A binder for this ComF family protein from Microbacterium has to cover exposed nonpolar side chains while accommodating the arginines that sit among them, whose charges are costly to bury without a partner. All structures here are computed models of target and binder together, and every outcome is a prediction drawn from them rather than a measurement.

Target sequence: MPFAAALPFQGVGARCIRRLKDEGDTFLARPLGAVLAPLLTPRVTPSTWVVPVPTARRAFRRRGYRVPELLIRGARADPQRLLSVTTSAADQRGLGARAREENVRGTMRARRRGDGAEAVIVDDVVTTGATLDEAARTLEAAGFRVVAAVALAATPSRAGFG

Starting binder: KEYEIFIKAFGESLKFFQPDNELEKIFERKVDNLIDAYKKNKAKFDDDDDDDDKKKEAKKKEEKYIDKLEETLIEYRKENYQ

This is the structural model for those sequences.
Amino acid sequence: MPFAAALPFQGVGARCIRRLKDEGDTFLARPLGAVLAPLLTPRVTPSTWVVPVPTARRAFRRRGYRVPELLIRGARADPQRLLSVTTSAADQRGLGARAREENVRGTMRARRRGDGAEAVIVDDVVTTGATLDEAARTLEAAGFRVVAAVALAATPSRAGFG
Amino acid sequence: KEYEIFIKAFGESLKFFQPDNELEKIFERKVDNLIDAYKKNKAKFDDDDDDDDKKKEAKKKEEKYIDKLEETLIEYRKENYQ
Repeated sequence: MPFAAALPFQGVGARCIRRLKDEGDTFLARPLGAVLAPLLTPRVTPSTWVVPVPTARRAFRRRGYRVPELLIRGARADPQRLLSVTTSAADQRGLGARAREENVRGTMRARRRGDGAEAVIVDDVVTTGATLDEAARTLEAAGFRVVAAVALAATPSRAGFG
Repeated sequence: KEYEIFIKAFGESLKFFQPDNELEKIFERKVDNLIDAYKKNKAKFDDDDDDDDKKKEAKKKEEKYIDKLEETLIEYRKENYQ
């Protein structure tokens, strides 16, 4: 699965993203979506599903919005909420501490069957890629063809910030 | 021209590129100033119920600040990859 990010998660990019995610500055969604658009738009046909990485229920209740959806709309595309998070699965089982990547597995559900339709996954910030891997796995298991993932920002792949 | 950067899924890493610390500071200040101007205008707009002409002018300024933020952030990305 090809992946592209519009910005490194540092400097001006990180400052704006923190304002959007943590400070309620939703007016930044359109400017930031415009930055994302060159990565997203060439991958979208009329039959392509643009799928936001789901926002955890608690995060949505705290914020009142879903950042990946706002970014897709800011990029002038139409988000399709095909993924949901089942965060209560870990809570219901009362599981002890596990590796975060193991706990990410199986935390998403697809809302419909894909029947071979193309999908592009969109997230706001990518760190390890574990959430994107789970999103892609979930959509492919439902019969979608995941052709790309794009993000507004990704953490640097190298240590040693100058 | 713009290039996409692919990470992990296909073996490519997002490359850090900070060619000019002063350029980063210039964009930081420009973006912060636009955000501050947007918020100050928004606060005035929300408090002024008695003047419809002032509300219309504030709404136009709001859109102008959003447009400038878009242009500034697009330029910022361009400098990071060119």

At the start, the binder's two helices lie across target V12, F27 and P31 and offer acidic side chains to target R15 and R30, while its first strand rests against target F3. Each variant is compared with the best design so far, called the parent sequence.

The first variant combines I5→L and F6→D in the first strand, V31→F in the first helix and Y76→F in the second. In the parent, I5 has no steady partner, F6 lies on target F3, V31 meets target V12, and Y76 covers target L7 and V12. The set is predicted to weaken binding greatly. Both new phenylalanines keep the old contacts, but the binder shifts, L5 settles around target F3 and L132, and D6 only grazes target M1. Replacing an aromatic contact with a charge may be part of the cost.

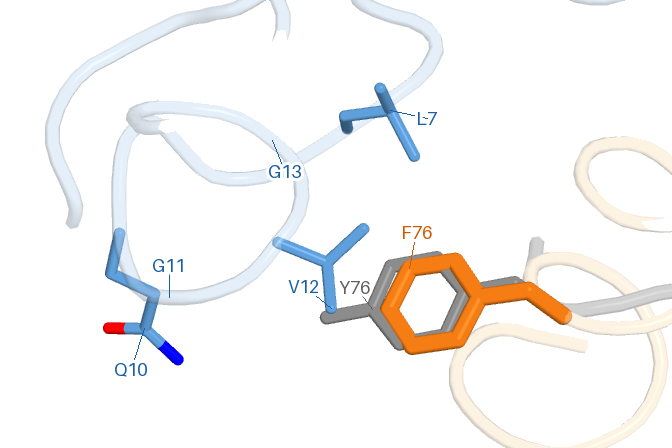
Y76→F beside target L7 and V12, with the old side chain in gray, the new one in orange and target residues in blue. In every panel, a dashed line is a polar contact in that particular model; only those that persist from model to model count as bonds in the text.

I35→T changes a first-helix residue that sits against target R19, F27 and L28. Predicted binding stays about the same, and the parent is kept. In a shifted pose, threonine gives up target L28 but hydrogen-bonds to target R19, which also pairs with binder D32. The polar gains may offset the lost packing.

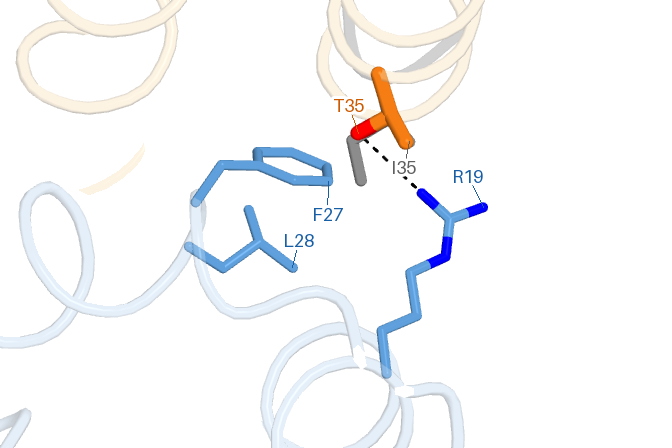
I35→T with target R19, F27 and L28.

Next come F6→M, A9→S, E24→Q and K30→I. Binder F6 rests on target F3, and loop residue A9 brushes target M1. In the first helix, E24 touches target G11 and hydrogen-bonds to the backbone of target V12, while K30 has no steady contact. Binding is predicted to weaken sharply. The variant cannot be placed reliably on the target, so there are no new contacts to explain the loss.

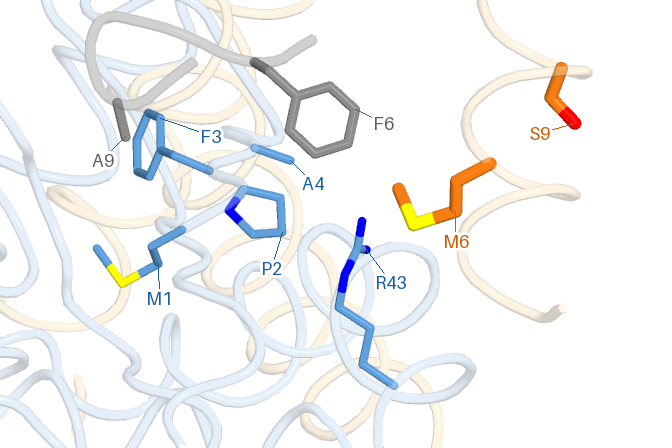
F6→M and A9→S near target M1 and F3, with the variant laid onto the parent's pose.

K1→G, E2→H, Y3→V and K8→P alter the N-terminus, the first strand and the loop after it, at positions with no steady hold on the target. Together they are predicted to strengthen binding, and this variant becomes the parent sequence. The pose shifts: the new proline lies against target T128, V3 skims target P8 and Q10, and the unchanged I5 now reaches target P8, A154 and T155. Proline may shape the loop so that the strand seats better, though no single mutation can be credited.

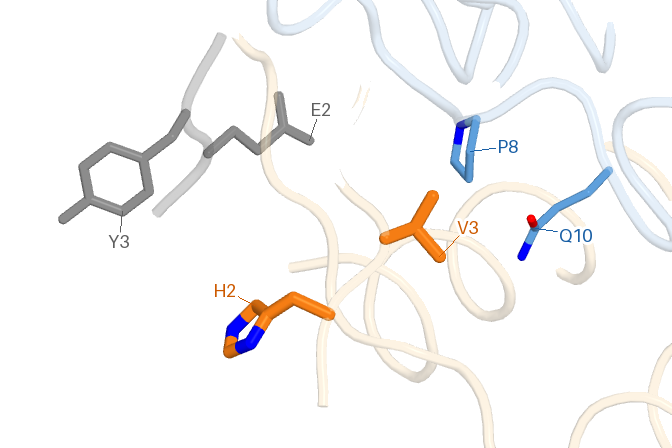
Y3→V and E2→H near target P8 and Q10, with the old binder laid onto the new pose.

On this parent, I7→Y is combined with E70→W, I74→F and R77→I in the second helix. Binder I7 touches target V126, E70 forms a salt bridge with target R30, I74 meets target A34, and R77 hydrogen-bonds to the backbone of target A6 while lying along target L7 and V35. The prediction is for much weaker binding. The new helix residues all find nonpolar contacts, but that salt bridge and hydrogen bond disappear. Y7 moves to target L7, and the binder's loop lets go of target T128. Added hydrophobic bulk seems a poor substitute for these interactions.

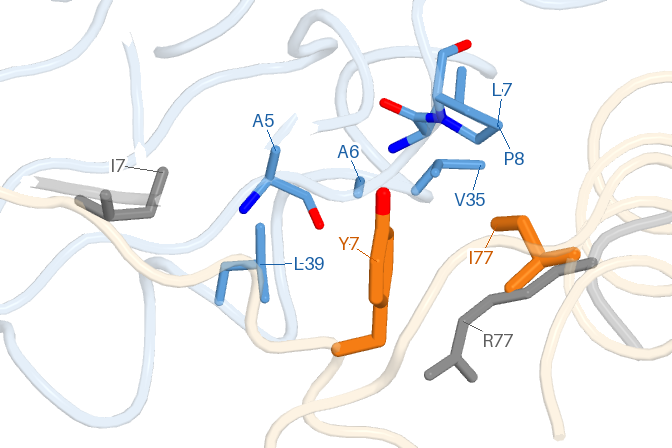
I7→Y and R77→I near target A6, L7 and V35, with the old binder laid onto the new pose.

I5→R, E28→K, E63→R and L73→R each introduce a positive charge. In the parent, I5 sits against target P8 and A154 to P156, E28 pairs with target R15, and E63 with target R30. L73, in the second helix, nestles among target C16, P31 and L32. These mutations are predicted to weaken binding severely, and no dependable pose emerges. Repulsion from the target's arginines and charge forced into nonpolar sites are both plausible causes.

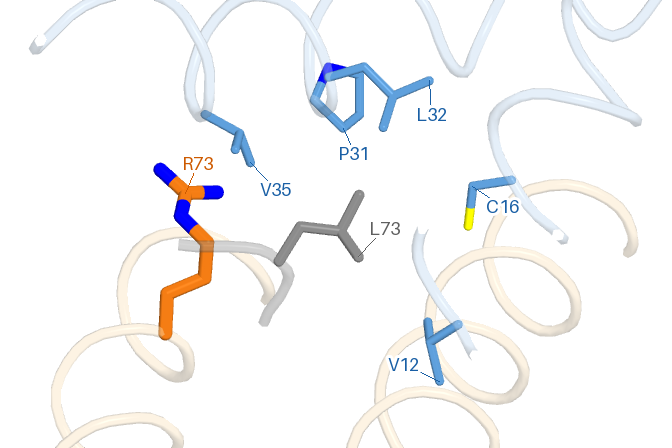
L73→R among target C16, P31 and L32, with the variant laid onto the parent's pose.

E70→D shortens the acid that pairs with target R30 and touches target P31 and A34. Predicted binding is essentially unchanged, so E70 stays. Aspartate keeps all these contacts, which suggests that either length of acid can serve here.

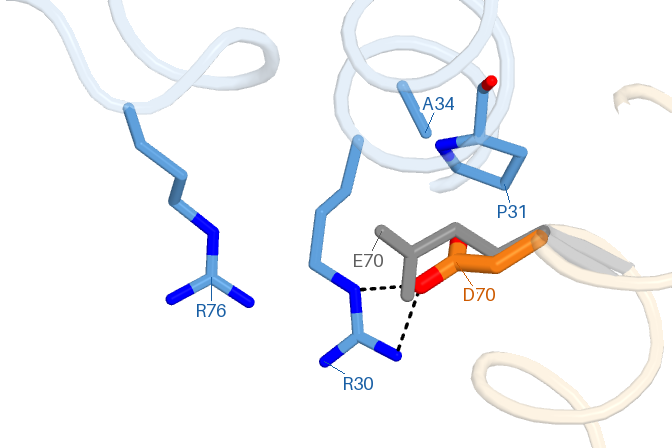
E70→D beside target R30, P31 and A34.

L69→M replaces a second-helix leucine lying on target F27 and P31. It makes little difference to predicted binding and is not adopted. Methionine retains only target P31, perhaps at little cost because other binder residues still cover target F27.

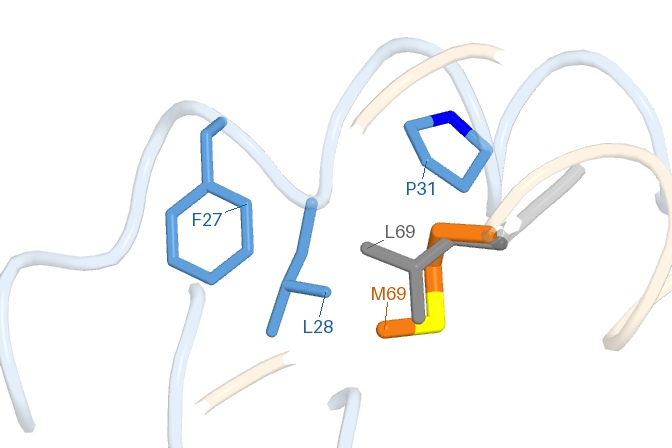
L69→M near target F27, L28 and P31.

E28→M removes a first-helix acid that both lies along target R15 and forms a salt bridge with it. Binding is predicted to hold level, and the parent is kept. Methionine still touches that arginine and adds target G11 and V12, so broader packing may make up for the missing charge pair.

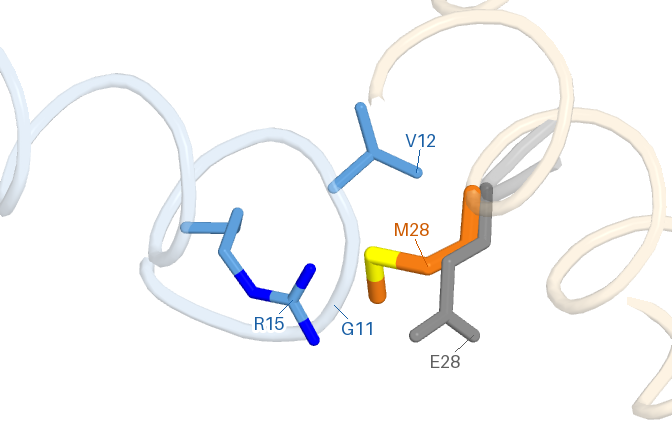
E28→M with target G11, V12 and R15.

Another variant carries E4→K, E70→R, Y76→E and Y81→F. Binder E4 barely reaches target F161, and E70 pairs with target R30. Y76 covers target L7 and V12 and hydrogen-bonds to the latter's backbone, while Y81, at the end of the second helix, lies on target L7 and P8 and hydrogen-bonds to target Q10. A large weakening of binding is predicted. K4 has no steady partner, R70 cannot form the salt bridge, both former tyrosine positions leave target L7, and the bond to target Q10 is gone. Binder I5 also loses much of its packing as the pose shifts, so the damage may have several sources.

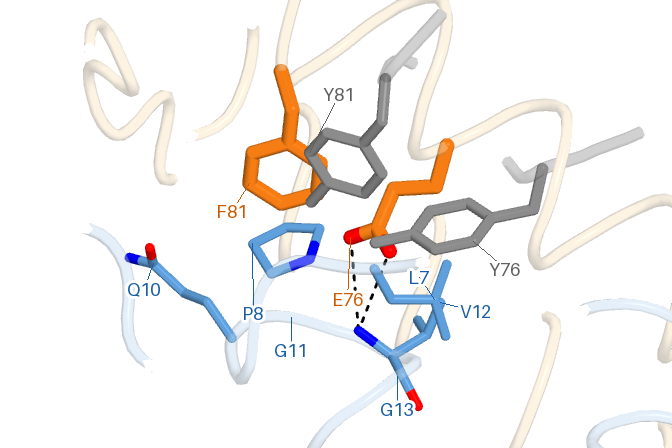
Y76→E and Y81→F near target L7, P8, Q10 and V12.

I7→N, P19→N, E63→D and L73→F are made together. Beforehand, I7 rests on target V126, loop residue P19 grazes target Q10, E63 pairs with target R30, and L73 sits among target C16, P31 and L32. The combination is predicted to weaken binding. F73 keeps the leucine's partners and adds target V35, but neither asparagine holds a contact and D63 scarcely reaches target R30. The binder shifts and I5 loses packing, so a loosened first strand is one likely contributor.

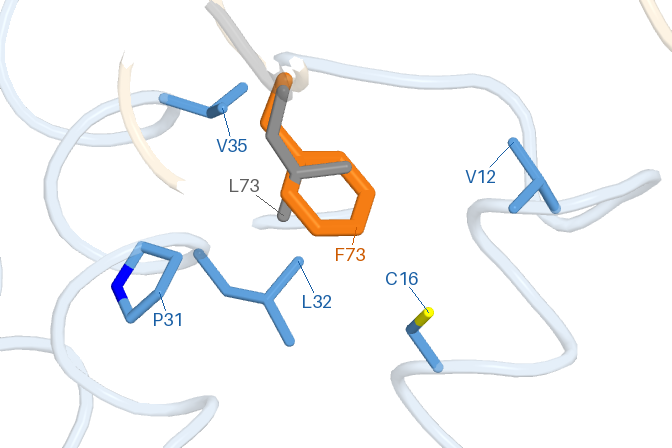
L73→F among target C16, P31, L32 and V35.

P8→V, F27→Y, E63→L and D67→Y span a loop and both helices of the binder. Its P8 lies on target T128, its F27 brushes target V12, and both acids form salt bridges with target R30. Binding is predicted to weaken. V8 has no steady contact, Y27 remains marginal, L63 only grazes target R30, and Y67 offers that arginine a hydrogen bond instead of a charge. Binder I5 and I7 lose packing too, so the loop change and the missing acids could each matter.

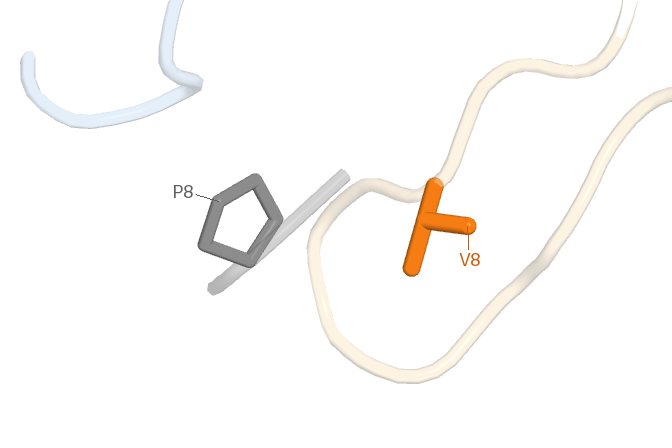
P8→V, with the old binder laid onto the new pose and no target residue close enough to be drawn.

I5→K, F16→K, Y38→M and E70→Y all fall at the interface. I5 and the second strand's F16 both touch target P8, with F16 also covering target A5 and L7. Y38, in the first helix, meets target F27, and E70 pairs with target R30. This variant is predicted to weaken binding substantially. M38 keeps its partner, but neither lysine holds a contact, Y70 lies on target A34 and V35 without the salt bridge, and the shifted binder releases target V126 and T128. Lysine probably suits the largely nonpolar surface under the strands poorly.

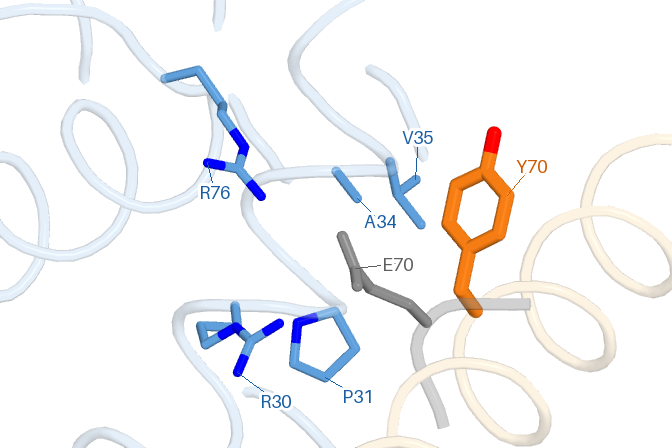
E70→Y near target R30, A34 and V35.

I35→F enlarges the side chain facing target R19, F27 and L28. No appreciable change in binding is predicted, and isoleucine stays. The ring adds target C16, while binder K39 loses its contact with target F27. Taken with the earlier threonine result, this suggests a position that tolerates different sizes.

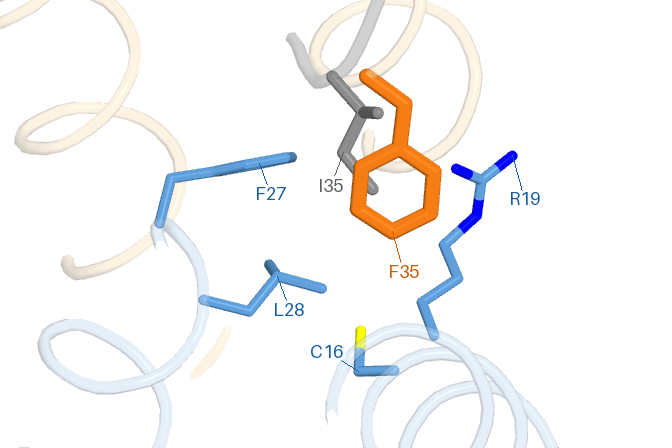
I35→F among target C16, R19, F27 and L28.

F17→P changes a second-strand residue that has no steady contact with the target. The mutation is predicted to strengthen binding and is carried forward. Proline has no steady contact either, so the interface does not explain the gain. It might restrict the backbone next to binder F16 in a useful shape.

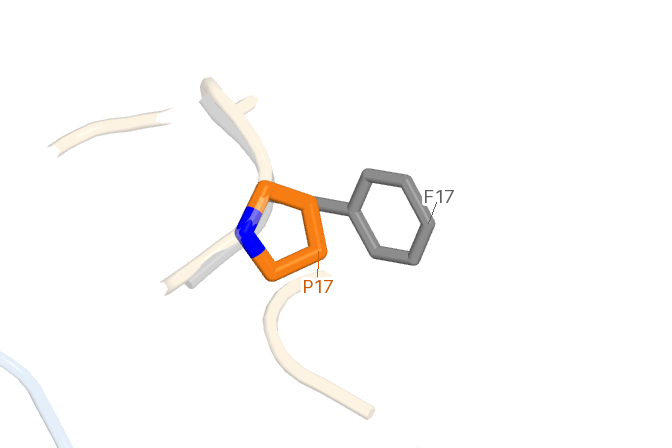
F17→P, with no target residue close enough to be drawn.

The best design overall carries K1→G, E2→H, Y3→V, K8→P and F17→P, and is predicted to bind far more strongly than the starting binder.

Final sequence: GHVEIFIPAFGESLKFPQPDNELEKIFERKVDNLIDAYKKNKAKFDDDDDDDDKKKEAKKKEEKYIDKLEETLIEYRKENYQ

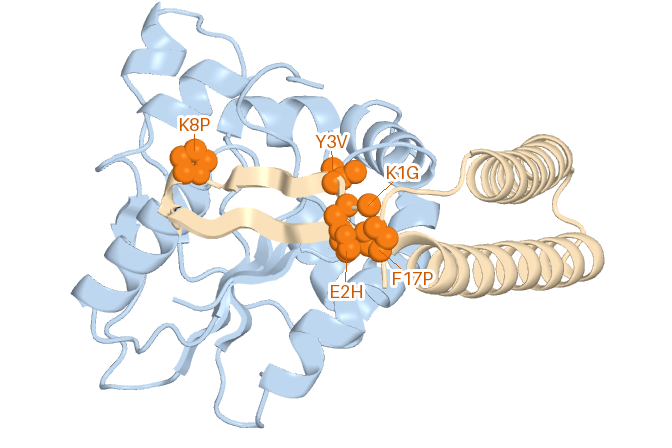
The whole final complex, with the target in pale blue, the binder in pale orange and the side chains that differ from the start as orange spheres.

The predictions favor a binder whose strands engage the target alongside its helices. That means nonpolar side chains at binder I5, I7, F10 and F16, facing target P8, V126, F3 and L7 respectively, and a loop that lets binder A9 make a backbone hydrogen bond with target T128. Both improved variants introduce a proline in this region and change only positions that had no steady contact, although only F17→P is tested alone.

On the helices, the favored design keeps a hydrophobic residue at 73 against target C16, P31 and L32, and acids at 67 and 70 beside target R30. Binder Y76, R77 and Y81 combine packing with hydrogen bonds along target A6 to V12. There is latitude for methionine at binder 28 or 69, threonine or phenylalanine at 35, and aspartate at 70. The predictions disfavor charge at binder 5, 16 or 73, removal of the acids facing target R30, and changes that pull the first strand and its loop off the target, though each of these warnings rests on variants with several mutations.